# Nanobody mutations against a sulfhydryl oxidase

Target, a sulfhydryl oxidase from Protostomia (possibly a single domain): MFVGTIGITGCPLDKLSLGRATWSLLHTMAAYYPEKPTAQQQKEMAGFIKGLSTFYPCLPCAIDFRKNLVLNPPELGSRHELSGWLCLQHNLVNKKCHKPLFDCSRVLERWRYGWADGSCDLPGMD

Starting nanobody, numbered sequentially rather than by an antibody scheme: DVQLQASGGGSVQAGGSLRLSCVASQNPFSFYLMGWYRQVPGSQRERVALIFRDKIEYAGSVEGRFTISRDNAKNSIYLQMNNLKPEDSAVYYCRAIRYYDYWGQGTQVTVSS

Predicted starting complex, target first:
Amino acid sequence: MFVGTIGITGCPLDKLSLGRATWSLLHTMAAYYPEKPTAQQQKEMAGFIKGLSTFYPCLPCAIDFRKNLVLNPPELGSRHELSGWLCLQHNLVNKKCHKPLFDCSRVLERWRYGWADGSCDLPGMD
Amino acid sequence: DVQLQASGGGSVQAGGSLRLSCVASQNPFSFYLMGWYRQVPGSQRERVALIFRDKIEYAGSVEGRFTISRDNAKNSIYLQMNNLKPEDSAVYYCRAIRYYDYWGQGTQVTVSS
């Protein structure tokens, strides 16, 4: 069961908020993807990504994502491959939107392990 | 922009060994996630080995036979390929990843029975 709280006074997400939520989910799923995925797990992840590209409710975004999937097929062979691949796709969008690029060699620090300097640690860290 | 030059390919008989080298133009080289990939005609490139900081990852089909290493002073990564099999025949590419990815030109490895 999902544990997030939805505010009762909230409104439909705008394009920016939906995009941010969607990228956060995708990066987190990639960061917890198996290190040695089975063939079935790879097939299921491919189907999930394809489904997202079909049903994402921003039509220009979905069309662009489908084009990128053809040009850059998902790398489903390991956690690092999928996480890196997703980060590279995110940077294609960041470039088009004139946003700062993310260092994809650090994607697992950002989405799973926290930064090496401990700045993401719970209370009690130095 | 990173330029990568892969070398060391060639022909060997099954059971033989080869060592691939990839030199990068950019410094500092240590900030890049580096790897070796291979491709047979008509197929997508597949991961062979990745190296990032002190972590190394191999495709299951090469684990125990191939060893990736990095020499940051020479801006280079290497792939030591031992006990080669005919199914290892492919064009091998090196790749560098940070904000974008960059690919080297391939080097052909051919393993005969």

All structures and effects here are computed predictions, with no lab measurement behind them.

## Arg95Tyr

With Arg95Tyr, is predicted binding tightened or loosened?

Result: Greatly loosened, by the look of it. Arg95 in the binder's CDR3 forms a salt bridge with target Glu75. The mutant has no reliable pose, probably because neutral tyrosine cannot replace that charge pairing.

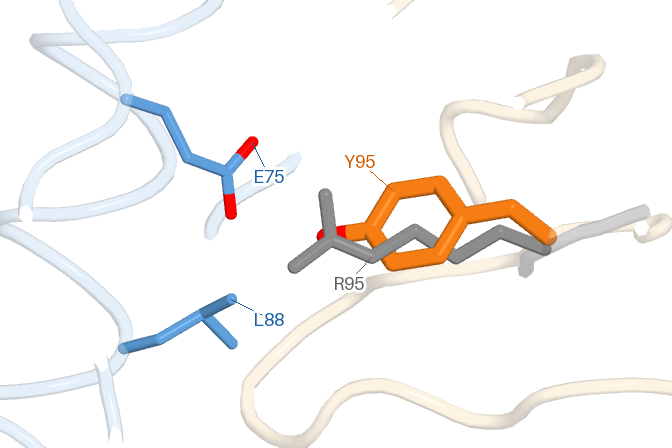
Arg95Tyr overlaid on the earlier pose near Glu75 and Leu88, with the old side chain gray, the new one orange and target residues blue. In every panel, a dashed line is a polar contact in that particular model; the discussion ignores those that don't recur across predictions.

## Phe52Asn

Does the Phe52Asn mutant lose or gain predicted affinity relative to the current lead?

Result: It loses a great deal. Phe52 in CDR2 rests against target His80. Small, polar asparagine likely covers that ring poorly, and no convincing complex emerges.

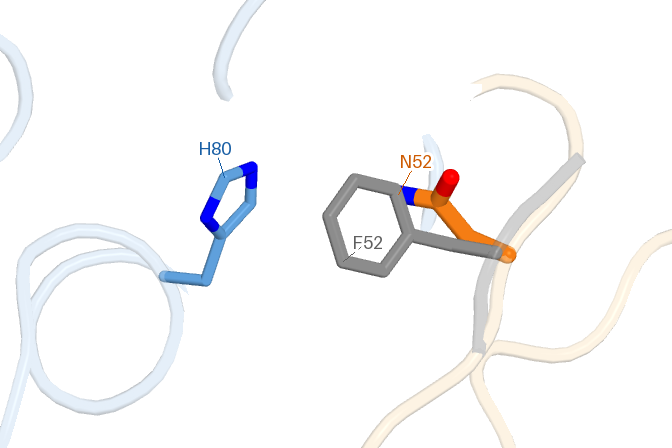
Phe52Asn overlaid on the earlier pose beside target His80.

## Phe31Ala

Is it true that Phe31Ala would leave binding unaffected?

Result: No, predicted binding rises, and this mutant becomes the current lead. Both residues at this CDR1 position hydrogen-bond to target Ser105 through their backbone. The ring appears dispensable, but the contacts do not explain the gain.

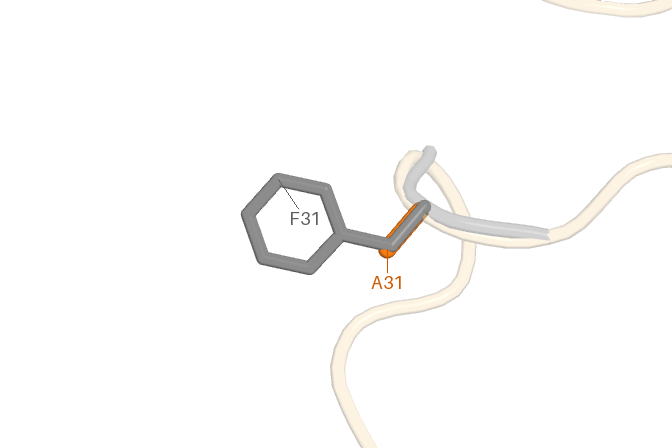
Phe31Ala, with no target residue close enough to draw.

## Ser30Arg

Is Ser30Arg expected to tighten or loosen binding?

Result: It is predicted to loosen it. Neither serine nor arginine at this CDR1 position makes lasting contact with the target, so the cause is unclear.

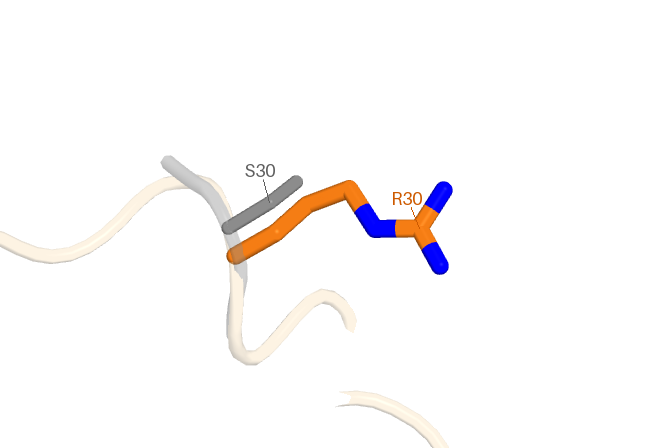
Ser30Arg, with no target residue in drawing range.

## Lys55Ala

Compared with the current lead, does Lys55Ala lose or gain predicted affinity?

Result: Neither, so it is not kept. Lys55 in CDR2 only grazes target His80 and Tyr113, suggesting that alanine gives up little by withdrawing. Elsewhere, binder Gln44 now meets target Pro73, and binder Tyr100 meets target Lys95.

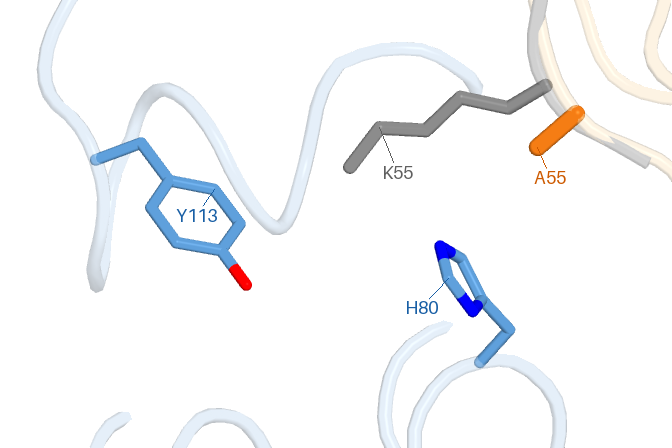
Lys55Ala near target His80 and Tyr113.

## Tyr99Phe

Would Tyr99Phe leave binding unaffected?

Result: No, predicted binding drops. Both CDR3 residues lie against target Leu101, Phe102 and Asp103, with a backbone hydrogen bond to target Asn91. The tyrosine hydroxyl seems to matter, although no lost contact shows why.

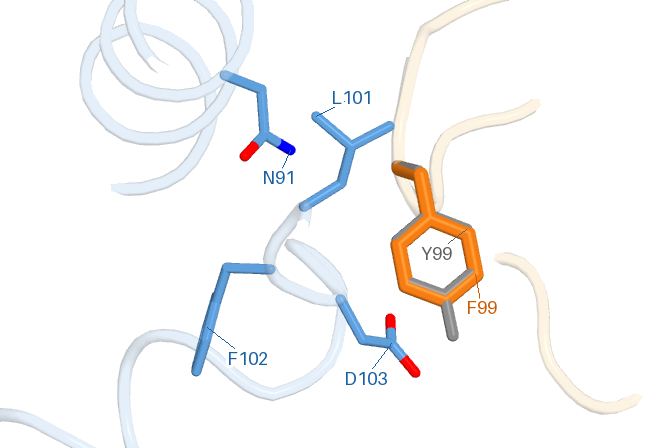
Tyr99Phe with target Asn91, Leu101, Phe102 and Asp103.

## Phe29Ser

With Phe29Ser, is modelled binding tighter or looser?

Result: Seemingly neither, and the current lead stands. This CDR1 position has no persistent target contact with either residue. Binder Ala31 loses its backbone hydrogen bond to target Ser105, apparently at little cost.

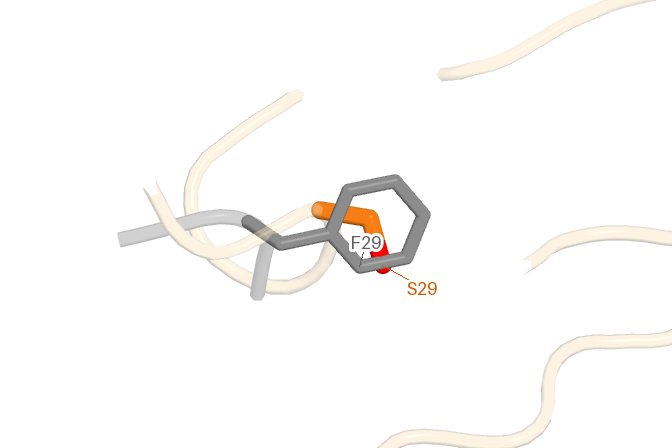
Phe29Ser, with no target residue near enough to show.

## Asp101His

Does the Asp101His mutant lose or gain predicted affinity?

Result: It loses heavily. Asp101 in CDR3 sits against Leu88 on a target helix, while the mutant finds no dependable pose. Histidine may be too bulky here, or the lost charge may have helped shape the loop.

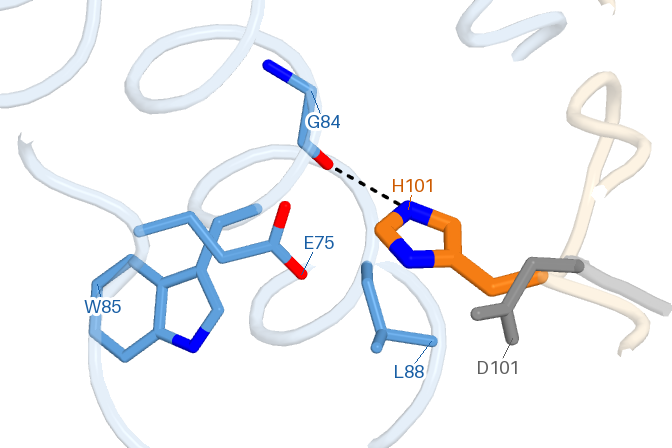
Asp101His near target Glu75, Gly84, Trp85 and Leu88.

## Arg98His

Is it true that Arg98His would make no difference to binding?

Result: No, predicted binding falls sharply. Arg98 in CDR3 lies along target Asp103, forms a salt bridge with it, and hydrogen-bonds backbone to backbone with target Cys104. Shorter, mostly neutral histidine probably cannot sustain the bridge, and the pose becomes uncertain.

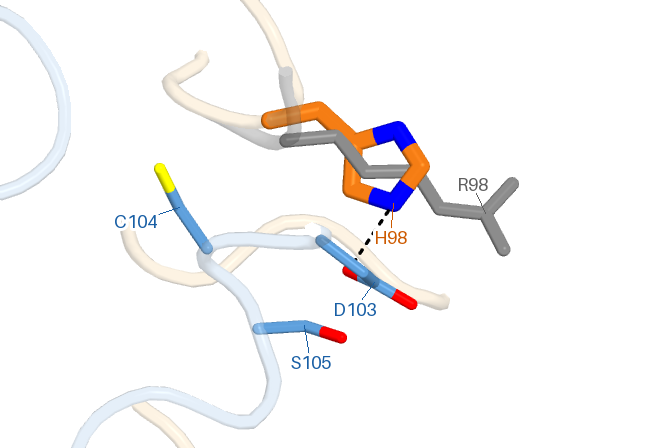
Arg98His beside target Asp103, Cys104 and Ser105.

## Arg53Pro

Does Arg53Pro tighten or loosen predicted binding?

Result: It tightens it greatly, and the mutation joins Phe31Ala in the current lead. Arg53 in CDR2 has no stable target contact at this stage, and proline merely brushes target Ser105.

Binder Tyr32, however, gains contacts with target His80 and Gly84, including a hydrogen bond to the His80 backbone. Binder Ala31, Arg47 and Glu57 each lose a contact. Proline may stiffen the loop favorably. Removing the positive charge may also help, since in the starting design it sits near target Arg106.

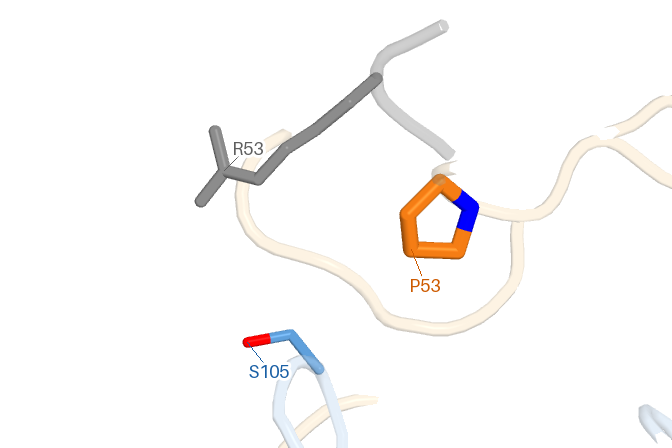
Arg53Pro near target Ser105.

## Tyr32Asn

Does Tyr32Asn lose or gain predicted affinity against the current lead?

Result: It loses a great deal. Besides its hydrogen bond, Tyr32 in CDR1 touches target His80, Gly84, Cys104, Ser105 and Val107. Asparagine is probably too small to span that patch, and no trustworthy pose results.

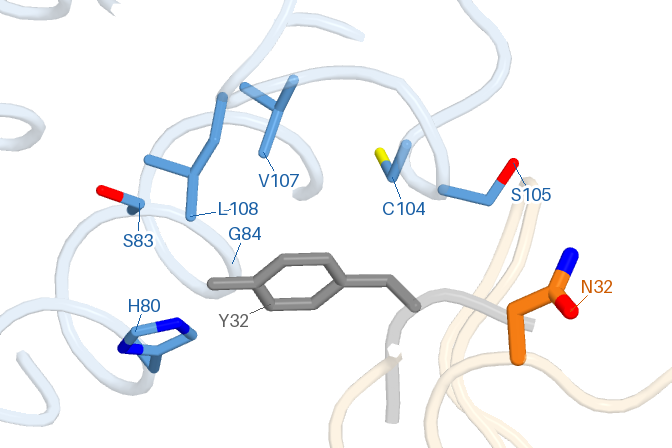
Tyr32Asn overlaid on the earlier pose among target His80, Gly84, Cys104, Ser105 and Val107.

## Tyr99Lys

Would binding be unaffected by Tyr99Lys?

Result: No, predicted binding drops steeply. Lysine keeps the backbone hydrogen bond to target Asn91 and still reaches target Leu101 and Asp103, but misses Phe102. Neighboring binder Tyr100 also loses target Lys95. A flexible, charged chain seems a poor substitute for this CDR3 ring.

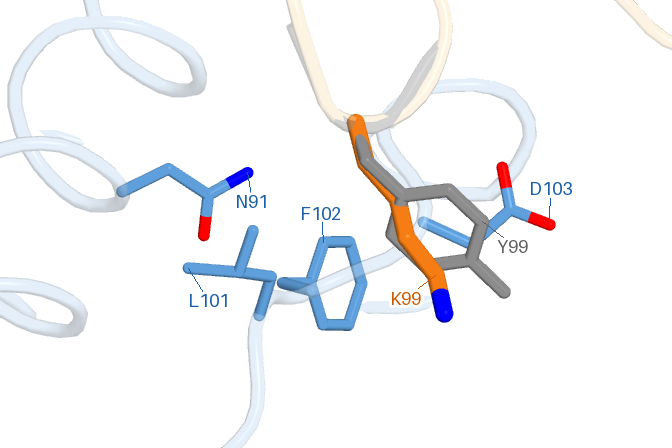
Tyr99Lys with target Asn91, Leu101, Phe102 and Asp103.

## Glu57Leu

With Glu57Leu, is predicted binding tightened or loosened?

Result: Seemingly neither, so the mutation is not kept. Glu57 in CDR2 hydrogen-bonds to target Ser78 but lies near the like charge of target Glu81. Leucine removes both the bond and the repulsion, which may cancel out, and leans on target His80. Binder Leu33 and Arg47 gain contacts, while binder Tyr32 leaves target His80 and Gly84.

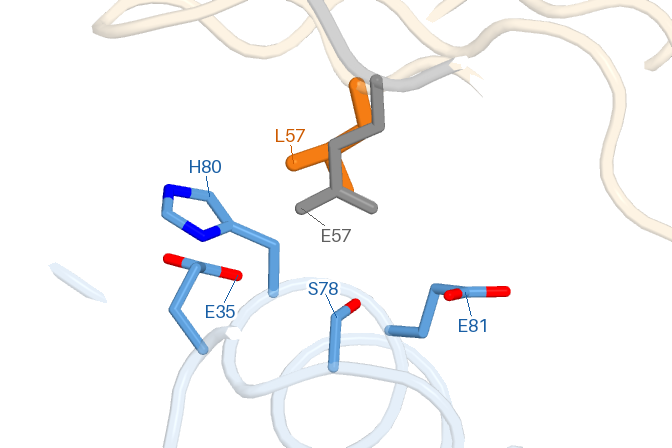
Glu57Leu near target Ser78, His80 and Glu81.

## Phe52Ala

Is the Phe52Ala mutant predicted to lose or gain affinity?

Result: It loses heavily. Alanine still touches target His80, but with far less surface, and binder Tyr32 slips off target His80 and Gly84. New contacts from binder Ala31, Arg47 and Glu57 do not compensate. As with asparagine, this CDR2 position appears to miss its large ring.

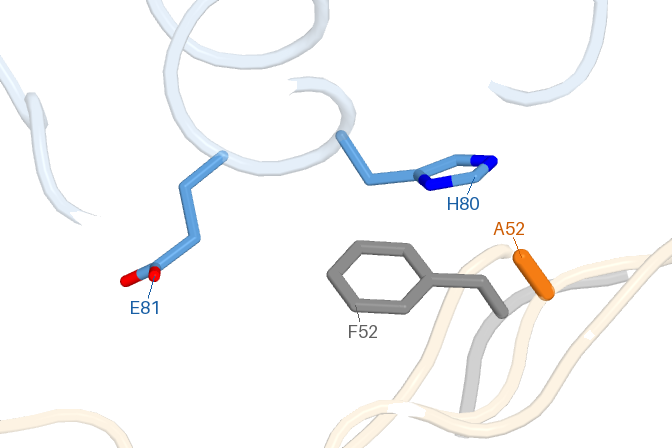
Phe52Ala beside target His80 and Glu81.

## Glu57Asp

Is it true that Glu57Asp would leave binding unchanged?

Result: No, predicted binding rises, and the mutation is added to the current lead. Shorter aspartate keeps the hydrogen bond to target Ser78, contacts target His80 and no longer crowds the charge of target Glu81. Unlike leucine, it seems to relieve the repulsion without sacrificing the bond.

Binder Arg47, in the framework, now lies against target Glu81 and hydrogen-bonds to the backbone of target Gly77, and binder Leu33 meets target Ser105. Binder Tyr32 loses target His80 and Gly84, so those particular contacts appear dispensable.

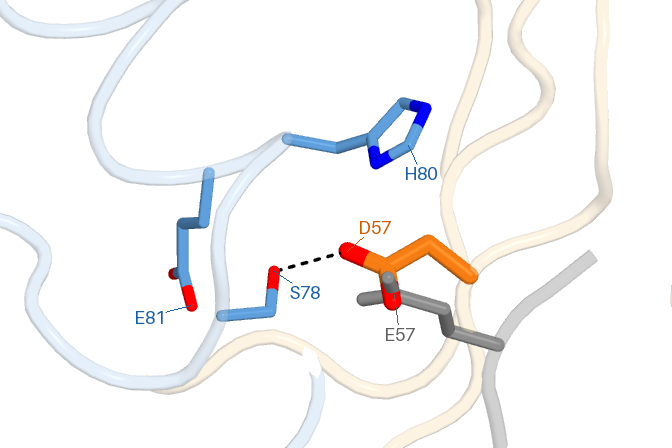
Glu57Asp near target Ser78, His80 and Glu81.

## Tyr100Gly

Is modelled binding tightened or loosened by Tyr100Gly?

Result: Loosened, by the look of it. Tyr100 in CDR3 covers target Lys95 and Leu101, whereas glycine only skims target Leu88. Binder Leu33 and Arg47 lose their recent gains as binder Tyr32 returns to target His80. Lost surface and a floppier loop could both contribute.

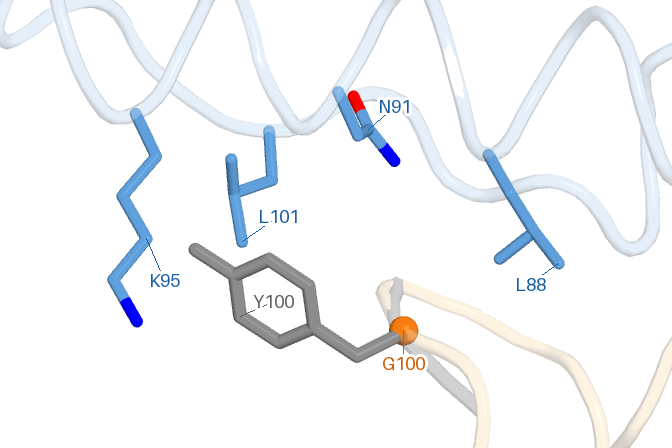
Tyr100Gly near target Leu88, Asn91, Lys95 and Leu101.

## Leu33Gln

Relative to the current lead, does Leu33Gln lose or gain predicted affinity?

Result: It loses a great deal. Leu33 in CDR1 nestles against target Ser105, and the mutant yields no credible pose. Glutamine is similar in size but polar, suggesting that the spot needs a nonpolar side chain.

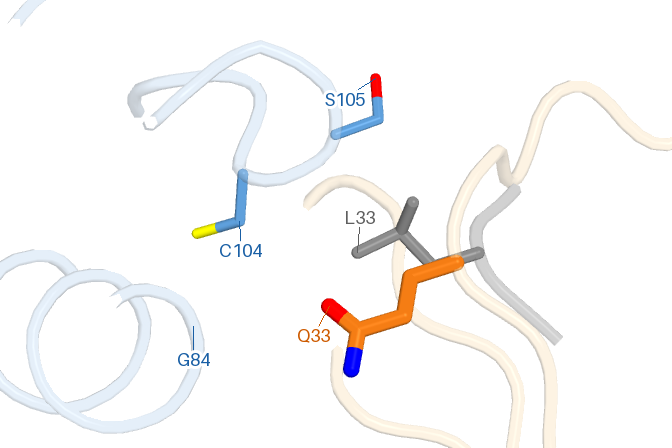
Leu33Gln overlaid on the earlier pose near target Gly84, Cys104 and Ser105.

## Tyr99Thr

Would Tyr99Thr leave binding unaffected?

Result: No, predicted binding falls sharply. Threonine retains the backbone hydrogen bond to target Asn91 and the contact with target Leu101, but loses target Phe102 and Asp103. Binder Leu33 and Arg47 also shed contacts, while binder Ser30 and Tyr32 gain some. A hydroxyl without the ring seems insufficient at this CDR3 position.

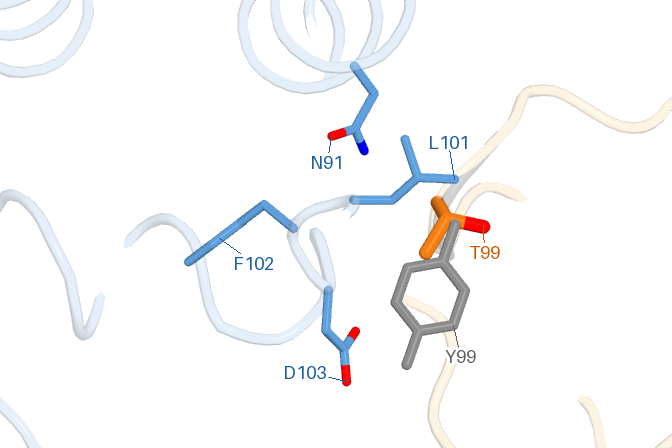
Tyr99Thr with target Asn91, Leu101, Phe102 and Asp103.

## Phe31Ala/Arg53Pro/Glu57Asp

The best design overall carries these three mutations. Its modelled interface is confident, and it is predicted to bind far better than the starting nanobody.

Final sequence: DVQLQASGGGSVQAGGSLRLSCVASQNPFSAYLMGWYRQVPGSQRERVALIFPDKIDYAGSVEGRFTISRDNAKNSIYLQMNNLKPEDSAVYYCRAIRYYDYWGQGTQVTVSS

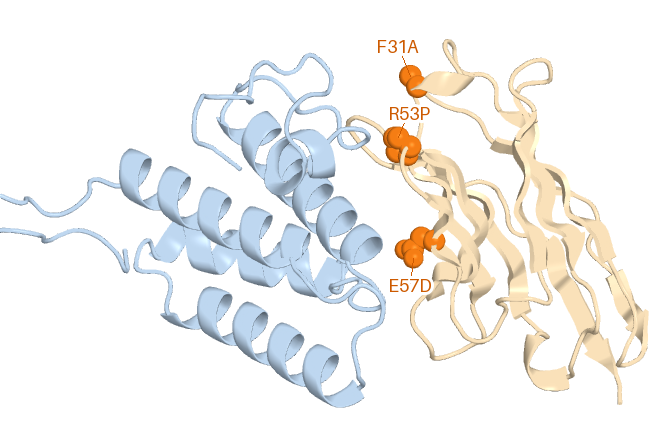
The whole final complex, with the target pale blue, the binder pale orange and side chains that differ from the start as orange spheres.

## What this target wants from a binder

In CDR3, the predictions favor arginines at binder positions 95 and 98, paired with target Glu75 and Asp103. They favor tyrosines at 99 and 100 along the target's Leu101 loop, with even phenylalanine falling short at 99, and aspartate over histidine at 101.

In CDR2, they favor a large ring at 52 against target His80, proline at 53, and a short acid at 57 that reaches target Ser78 while avoiding Glu81. In the final model, binder Asp54 also hydrogen-bonds to target His80 and Tyr113, and framework Arg47 forms a salt bridge with target Glu81, though neither is tested by mutation.

In CDR1, the predictions favor alanine at 31, tyrosine at 32 and nonpolar leucine at 33. Binder positions 29 and 55 tolerate the smaller residues tried. The changes to avoid are breaking the CDR3 salt bridges, shrinking the contacting rings, making position 33 polar and placing arginine at 30.